The starting design is a nanobody against a CopC domain-containing protein from Nocardiaceae. It lays its CDR3 loop across the target's strands, while CDR2 meets a neighboring loop.

Target sequence: MHSSRGTLTIAALAGAASLALAPTATAATTYQITVVPPIGTVHANNLVTLGALVTPTPTGTDGSTPVELEITEPDGDVNTRTIPLTLGAGTAAIRTHEAGRYTVVFTYAPPNGTPAETTAQFDAVPSPGLGLGS

Starting nanobody: EVQLLESGGGLVQPGGSLRLSCAASGRISLIFVLAWFRQAPGKERELVSEITRNGVTNYADSVKGRFTISRDNSKNTLYLQMNSLKPEDTAVYYCNALLFGYGEFSFYWGQGTLVTVSS

Modelled complex:
């Protein structure tokens, strides 16, 4: 089932724009993280794929630095994941344990650039059937 | 899937100008980033310039102030205006598209167009 207007809400903040710091010498790069939202409805007790795009495309050791995710679940539990990048892009699957709002902080802290951070949120709806707590 | 076709390469003297074009076709609505890369003989392919879906541009330090990336969405064409060309700009230039669809990123490359800067 495909829906372009499901209950998924991703609030990708443009916070990196205010963090365009002057780099030192010629090596420091100011990166931005774009969150790419899941397509369709997100259900509890399921896998959801989150995407991250780092621009400009990181090279060298910056290109092998992953994006770090800190995921806060609706019940307050905090989990971490990483997104390895290929030409600045990557995905990670995370498991939704409960319905409600998830908050994900994406952090990119490469050795030759200024750290970047972006926050996104999405909502998971209850799973049909087995998710009803028999 | 996207097809990319570059044009506009050629032989030019130092200080000259060229404009490269990259026509995109196929599932172009999925494109998130369009970019120019180049590869000189014996070197690794390197990013020259990129432009995101929302119009943010980035340039390699070696080309800043000399090259300008742009796109024409009505023609689905990416451009690279190259001014003040130097012998070190000699390379095969490749168009690249980053797509996101169905939960995955994918990359597509053109065949390349040769730029030679020589007196």
């Amino acid at each position: 089932m495909h829906s372009s207007r499901g209950t998924l809400t991703i609030a990708a903040l443009a916070g990196a724009a205010s963090l365009a710091l002057a780099p030192t010498a010629t090596a420091a790069t100011t990166y931005q993280i774009t969150v790419v939202p899941p397509i369709g409805t997100v259900h509890a007790n399921n896998l959801v794929t989150l995407g991250a795009l780092v621009t400009p495309t990181p090279t060298g050791t910056d290109g092998s630095t992953p994006v770090e995710l800190e995921i806060t679940e609706p019940d307050g539990d905090v989990n971490t994941r990483t997104i390895p990048l290929t030409l600045g892009a990557g995905t990670a699957a995370i498991r939704t344990h409960e319905a409600g709002r998830y908050t994900v902080v994406f952090t990119y802290a490469p050795p030759n650039g200024t750290p970047a951070e972006t926050t996104a949120q999405f909502d998971a709806v209850p799973s049909p059937g087995l998710g009803l707590g028999s | 899937e996207v097809q990319l076709l570059e044009s506009g390469g050629g032989l030019v003297q130092p200080g000259g100008s060229l404009r490269l074009s990259c026509a995109a076709s196929g599932r172009i609505s999925l494109i998130f980033v369009l970019a120019w890369f180049r590869q000189a003989p014996g070197k690794e392919r390197e990013l020259v310039s990129e432009i995101t879906r929302n119009g943010v541009t980035n340039y390699a330090d070696s080309v800043k102030g000399r090259f300008t990336i742009s796109r024409d969405n009505s023609k689905n064409t990416l451009y690279l205006q190259m001014n003040s060309l130097k012998p070190e700009d000699t390379a095969v230039y490749y168009c690249n598209a980053l797509l996101f669809g169905y939960g995955e990123f994918s990359f597509y490359w053109g065949q390349g167009t040769l730029v030679t800067v020589s007196s």

Numbering runs sequentially along each chain, without an antibody scheme. In CDR3, F105 covers target V36, A52, A89, G90 and T91. Beside it, F100 rests on target V36, L98 on L53 and A89, and F107 on T86 and L87. CDR1's F32 reaches target V36 and L53. At the target's P56–T57 loop, the nanobody's E50 supplies hydrogen bonds, flanked by N58 and L47.

All structures and binding effects here are computed, not measured. Each mutant is built on and compared with the parent, the best design so far.

## Mutant 1: N58E, F100L

With N58E and F100L, computed binding goes down sharply. The parent's N58 lies against target P56 and its F100 against V36, but the mutant has no reliable pose. Either the added charge or the lost ring could be responsible.

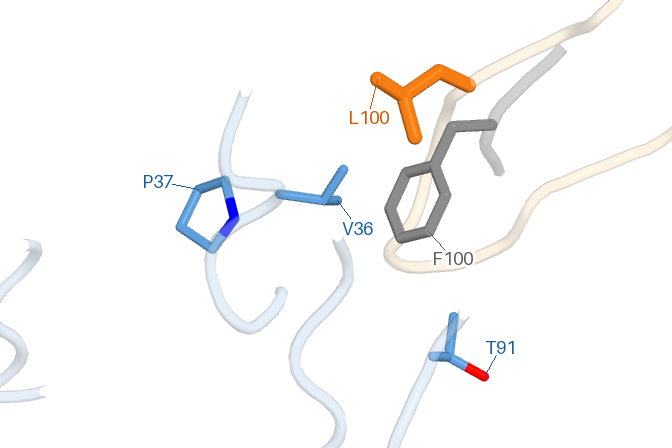
F100L beside target V36, P37 and T91, with the old side chain gray, the new one orange and target residues blue. Each close-up shows one of several predicted models, with close polar atoms joined by dashes; a bond that most other predictions lack is treated as absent in the text.

## Mutant 2: T52H

T52H sends computed binding down. CDR2's T52 has no lasting target contact to lose, yet with histidine the pose becomes uncertain. The bulkier ring may fit poorly at the interface's edge.

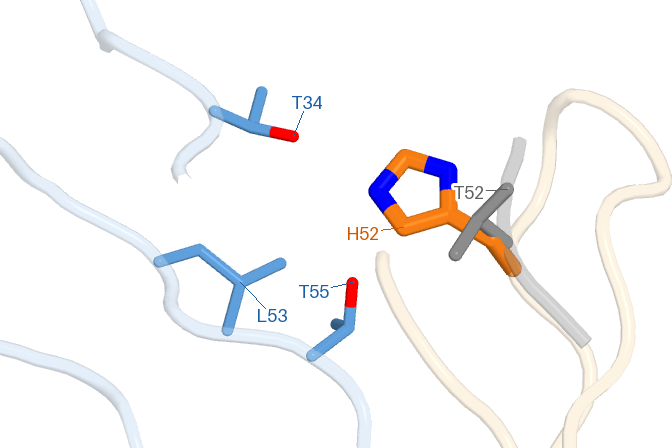
T52H with target T34, L53 and T55.

## Mutant 3: E50L, N58S, Y102E

Combining E50L, N58S and Y102E takes computed binding far down, and no dependable pose remains. E50 hydrogen-bonds to target T57, including its backbone, which a leucine side chain cannot do. That is a plausible cause, though N58's contact with target P56 and Y102's faint one with I39 are also at stake.

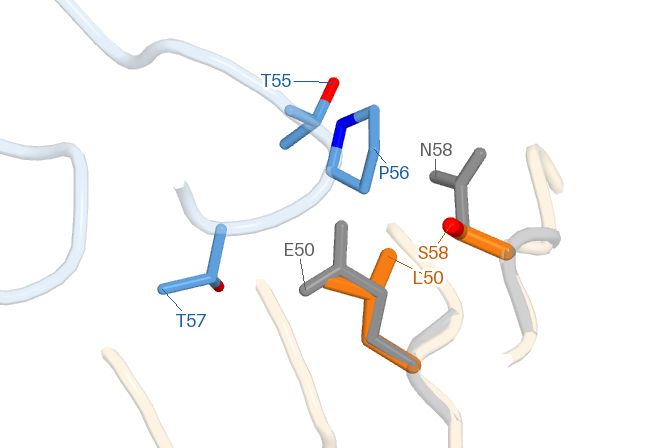
E50L and N58S, laid onto the earlier design's pose, near target T55, P56 and T57.

## Mutant 4: N58S, F100Y

Computed binding goes up with N58S and F100Y, making this the new parent. Tyrosine keeps an aromatic ring against target V36 and adds a hydroxyl, while the shorter S58 only grazes target P56. Neither change obviously explains the gain.

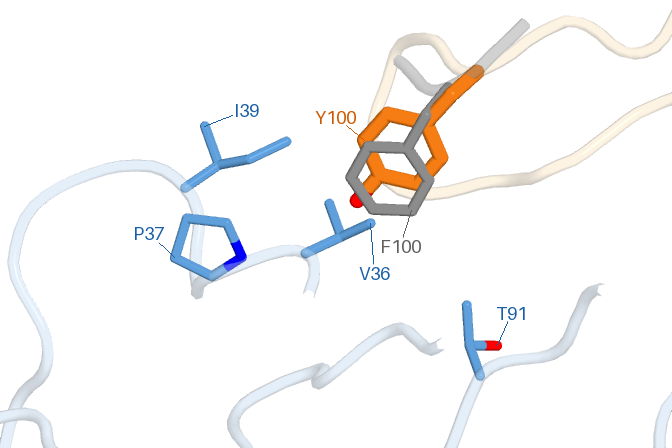
F100Y among target V36, P37, I39 and T91.

## Mutant 5: S106T

After S106T, computed binding goes down. Neither serine nor threonine holds a target contact here, so the contacts offer no explanation. The branched threonine might alter CDR3's shape next to F105.

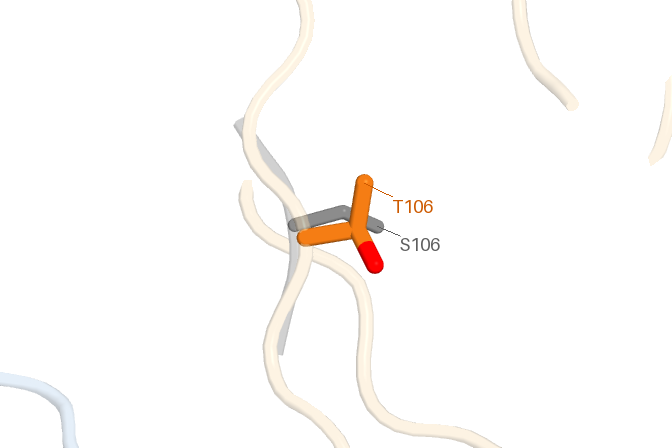
S106T, with no target residue close enough to draw.

## Mutant 6: Y100N, Y102L

Y100N and Y102L together bring computed binding down. Where Y100 sits against target V36, the small, polar asparagine hardly reaches it. Position 102 skims target I39 before and after, so the lost hydrophobic cover at 100 is the likelier cause.

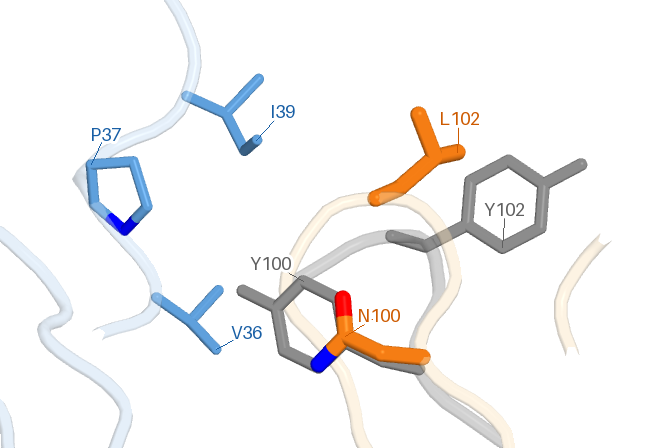
Y100N and Y102L near target V36, P37 and I39.

## Mutant 7: T52S, Y100F, G103Y

For T52S, Y100F and G103Y, computed binding goes down steeply, and the model cannot settle on a pose. The parent's T52 brushes target T55, and its G103 brushes I39, T49 and T91. F100 already met target V36 in the starting design, so crowding by Y103 is a stronger suspect, though not isolated.

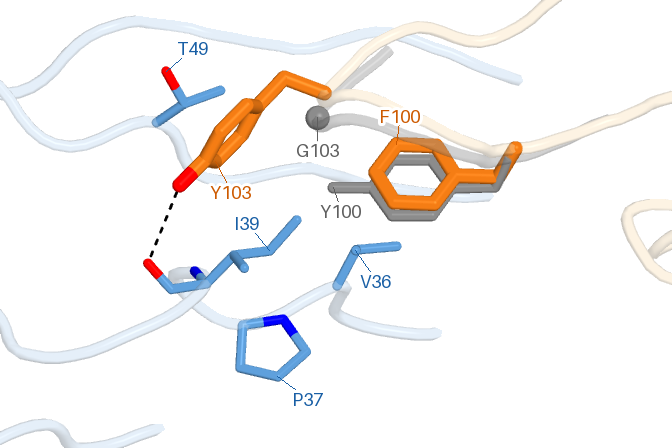
G103Y and Y100F with target V36, P37, I39 and T49.

## Mutant 8: N96D, Y102N, F105M

The trio N96D, Y102N and F105M drives computed binding far down. N96 and Y102 have only glancing contacts, with target L87 and I39 respectively, whereas F105 spans a broad patch around target A52 and G90. Flexible methionine may be a poor substitute for that flat ring, but there is no trustworthy pose to inspect.

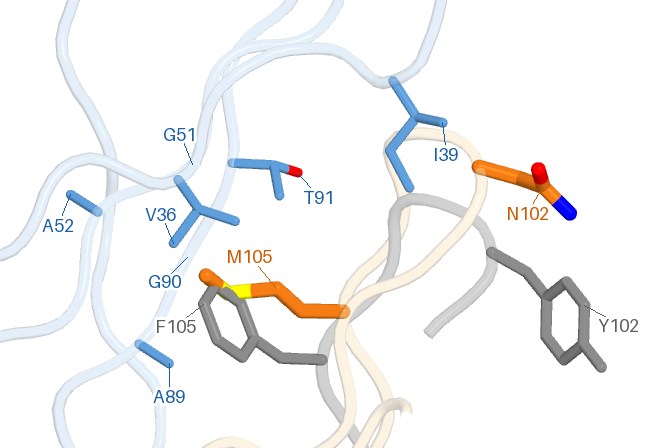
F105M and Y102N with target V36, I39, A52, G90 and T91.

## Mutant 9: F32L, S58N, L99R

With F32L, S58N and L99R, computed binding goes up, and all three carry forward. L32 nestles against target L53, which the parent's F32 only skims, and the restored N58 regains its contact with target P56. Position 99 has no stable contact either way, and L47 slips off target T57. Closer packing may explain the gain, but no mutation can be credited alone.

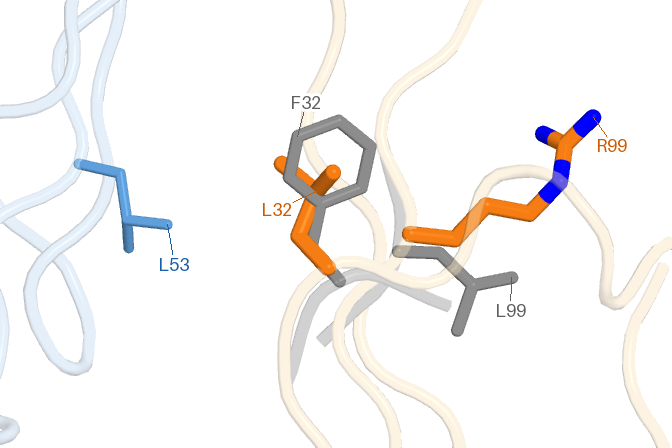
F32L and L99R, with target L53.

## Mutant 10: F105Y

F105Y alone pushes computed binding down heavily. The phenylalanine lies over target V36, A52, A89, G90 and T91, and one added hydroxyl leaves the pose unresolved. This snug, largely nonpolar patch probably lacks either room or a hydrogen-bond partner for it.

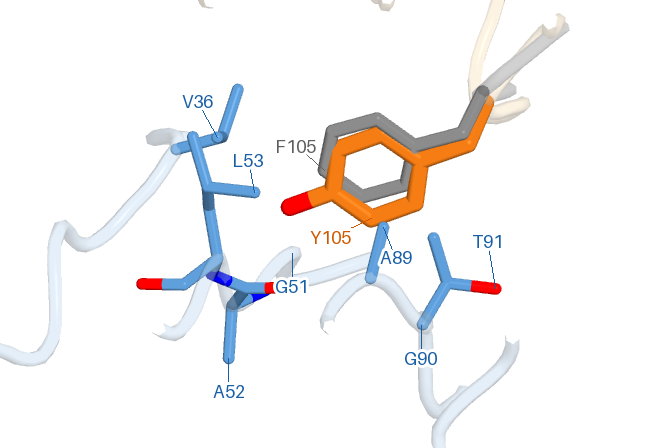
F105Y over target V36, A52, A89, G90 and T91.

## Mutant 11: L32I, N58V, L98R

Computed binding goes down under L32I, N58V and L98R. I32 and V58 keep their contacts with target L53 and P56. R98 trades leucine's packing on target L53 and A89 for contacts and hydrogen bonds with T57 and L87, the latter through its backbone. Meanwhile F105 loses target V36. The new bonds apparently fail to repay the lost hydrophobic packing.

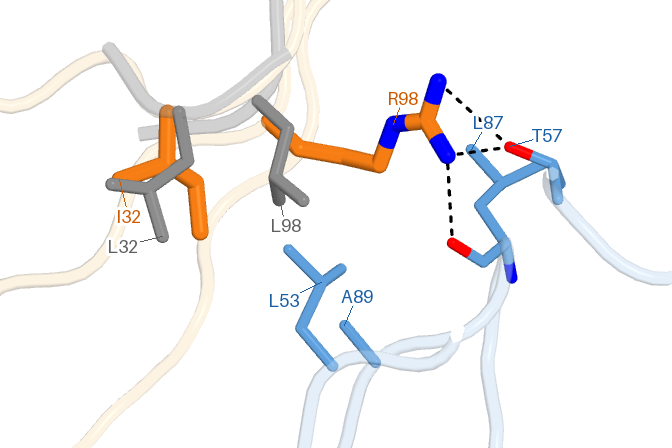
L98R and L32I with target L53, T57, L87 and A89.

## Mutant 12: T52I, Y102M, F105Y

T52I, Y102M and F105Y take computed binding a long way down, with no convincing pose. The parent's T52 and Y102 only brush target T55 and I39. F105Y does similar damage by itself, and its companions do not rescue it.

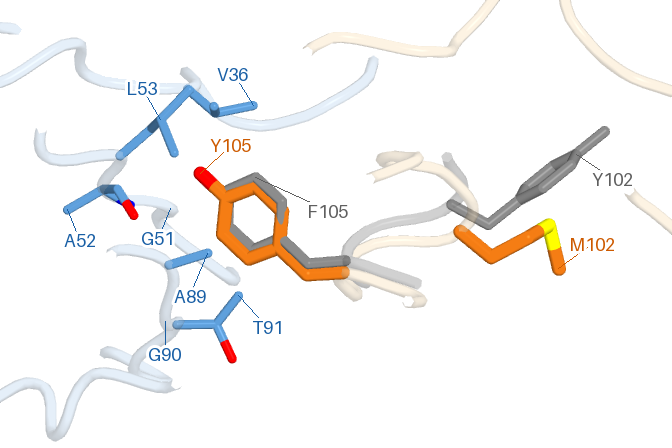
F105Y and Y102M with target V36, A52, A89, G90 and T91.

## Mutant 13: L98W, Y102E

Pairing L98W with Y102E makes computed binding go down sharply and leaves the pose in doubt. L98 fits against target L53 and A89, where tryptophan may be too large. Y102E also puts a charge near the target's nonpolar I39, so blame cannot be assigned.

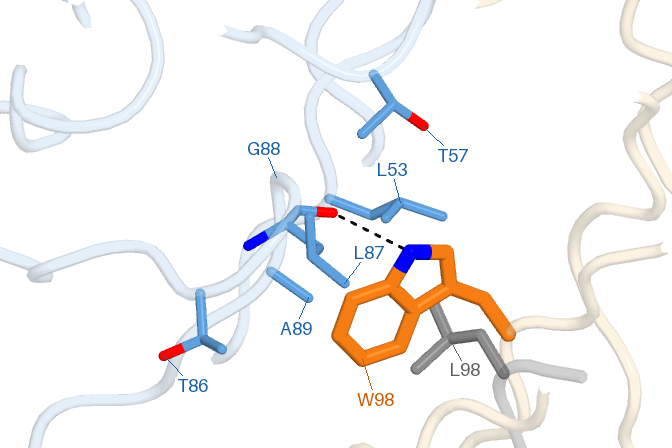
L98W among target L53, T57, L87 and A89.

## Mutant 14: F107A

F107A sends computed binding up and joins the parent. Phenylalanine lies against target T86 and L87, while alanine merely grazes L87, and L98 also loses target L53. Contacts alone do not explain this gain; perhaps removing the ring lets CDR3 settle more comfortably.

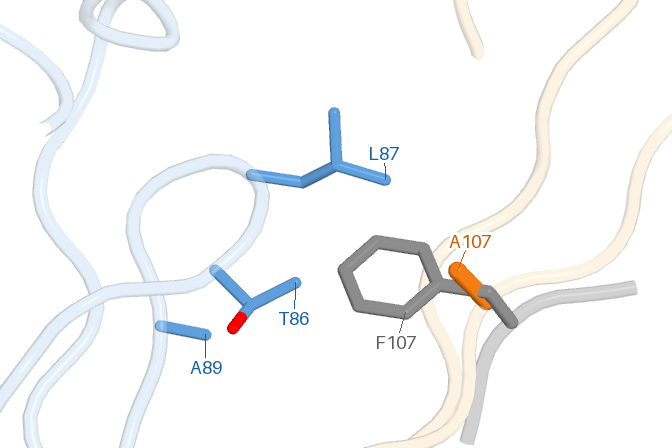
F107A beside target T86, L87 and A89.

## Mutant 15: Y100M, G103N

With Y100M and G103N, computed binding goes down. M100 still meets target V36, and N103 turns glycine's faint contacts into a hydrogen bond from its own backbone to target T91. However, F105 loses target A52, suggesting that the ring's seating matters more than the added bond.

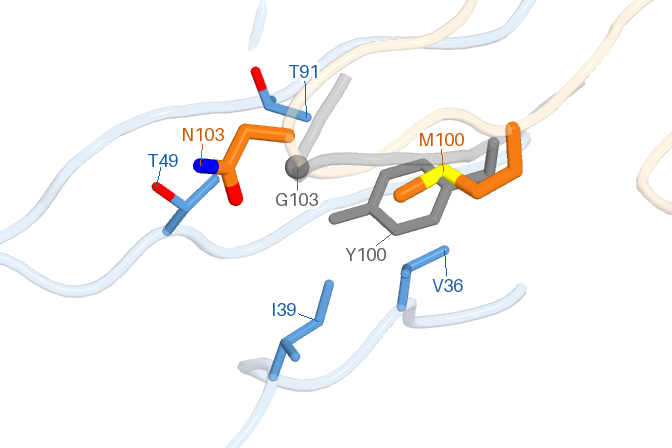
G103N and Y100M with target V36, I39, T49 and T91.

## Mutant 16: V33K, G103L, A107V

V33K, G103L and A107V leave computed binding about level, so the parent stays. K33 gives up valine's contact with target L53 to hydrogen-bond with T57 and the backbone of L87. L103 gains packing against target T49 and V107 against L87, but L32 loses target L53. Gains and losses may simply cancel.

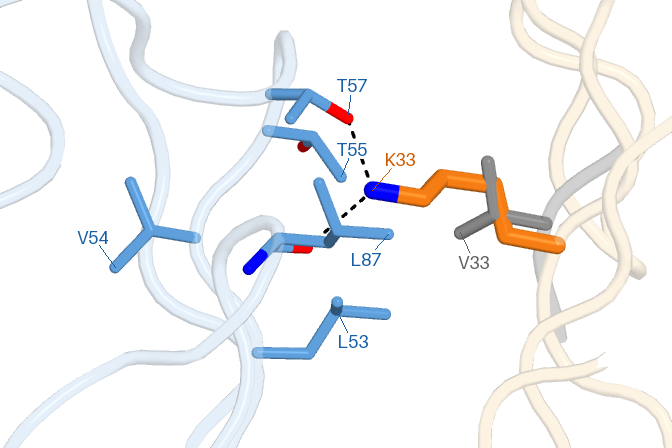
V33K near target L53, T55, T57 and L87.

## Mutant 17: V33F, N58Y, G103Q

Computed binding goes far down with V33F, N58Y and G103Q. F33 still meets target L53, Y58 still meets P56, and Q103 adds packing and a hydrogen bond with target T49. These contacts do not account for the drop, although three larger side chains could strain the fit.

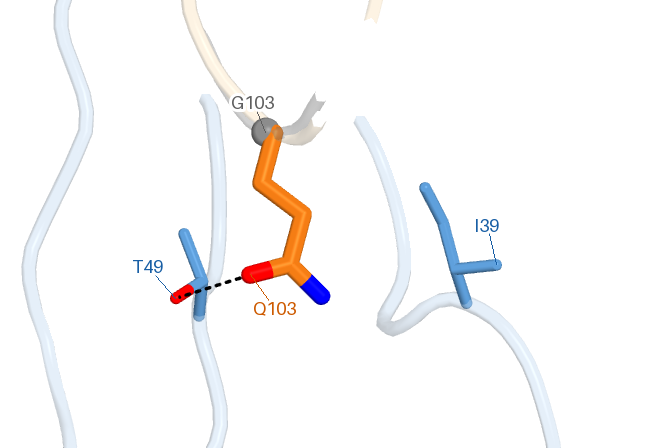
G103Q near target I39 and T49, with the old binder laid onto the new pose.

## Mutant 18: N58W, Y102G

On making N58W and Y102G, computed binding goes up, and both are kept. W58 takes over the contact with target P56, and a broad aromatic face is a natural partner for proline. Position 102 has no persistent contact before or after, though glycine could loosen the loop. Their separate contributions are unknown.

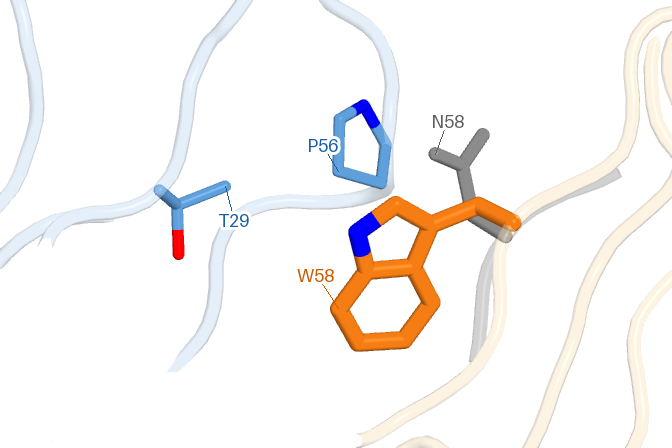
N58W beside target T29 and P56.

## The final design

Mutant 18 is the best overall, with computed binding far above the start and a confidently predicted interface. It carries F32L, N58W, L99R, F100Y, Y102G and F107A.

Final nanobody: EVQLLESGGGLVQPGGSLRLSCAASGRISLILVLAWFRQAPGKERELVSEITRNGVTWYADSVKGRFTISRDNSKNTLYLQMNSLKPEDTAVYYCNALRYGGGEFSAYWGQGTLVTVSS

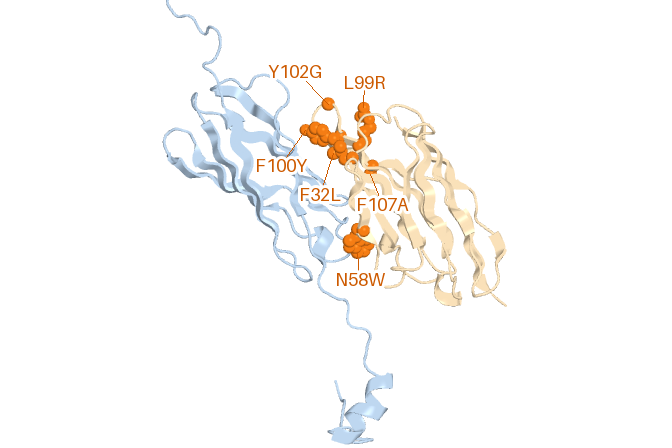
The final complex, with the target pale blue, the binder pale orange and side chains that differ from the start as orange spheres.

## What this target wants

The predictions favor mostly hydrophobic packing across the target's strands. Phenylalanine at nanobody position 105 covers target A52, A89, G90 and T91, and even tyrosine fares badly there. Around it, they favor an aromatic at 100 against target V36, leucine at 98 against A89, and modest aliphatic side chains at 32 and 33 against L53.

At the target's loop, the favored design keeps E50 hydrogen-bonded to T57, with L47 alongside and W58 against P56. Tryptophan's advantage is tentative, since it arrives with another mutation and a mutant with tyrosine there does poorly. Nanobody positions 102 and 107 can be small, with framework W109 meeting target L87.

The predictions argue against histidine at nanobody position 52 and threonine at 106, and no mutant that replaces L98 or G103 improves on its parent. They also discourage trading packing for hydrogen bonds: none of the mutants that add such bonds raises computed binding.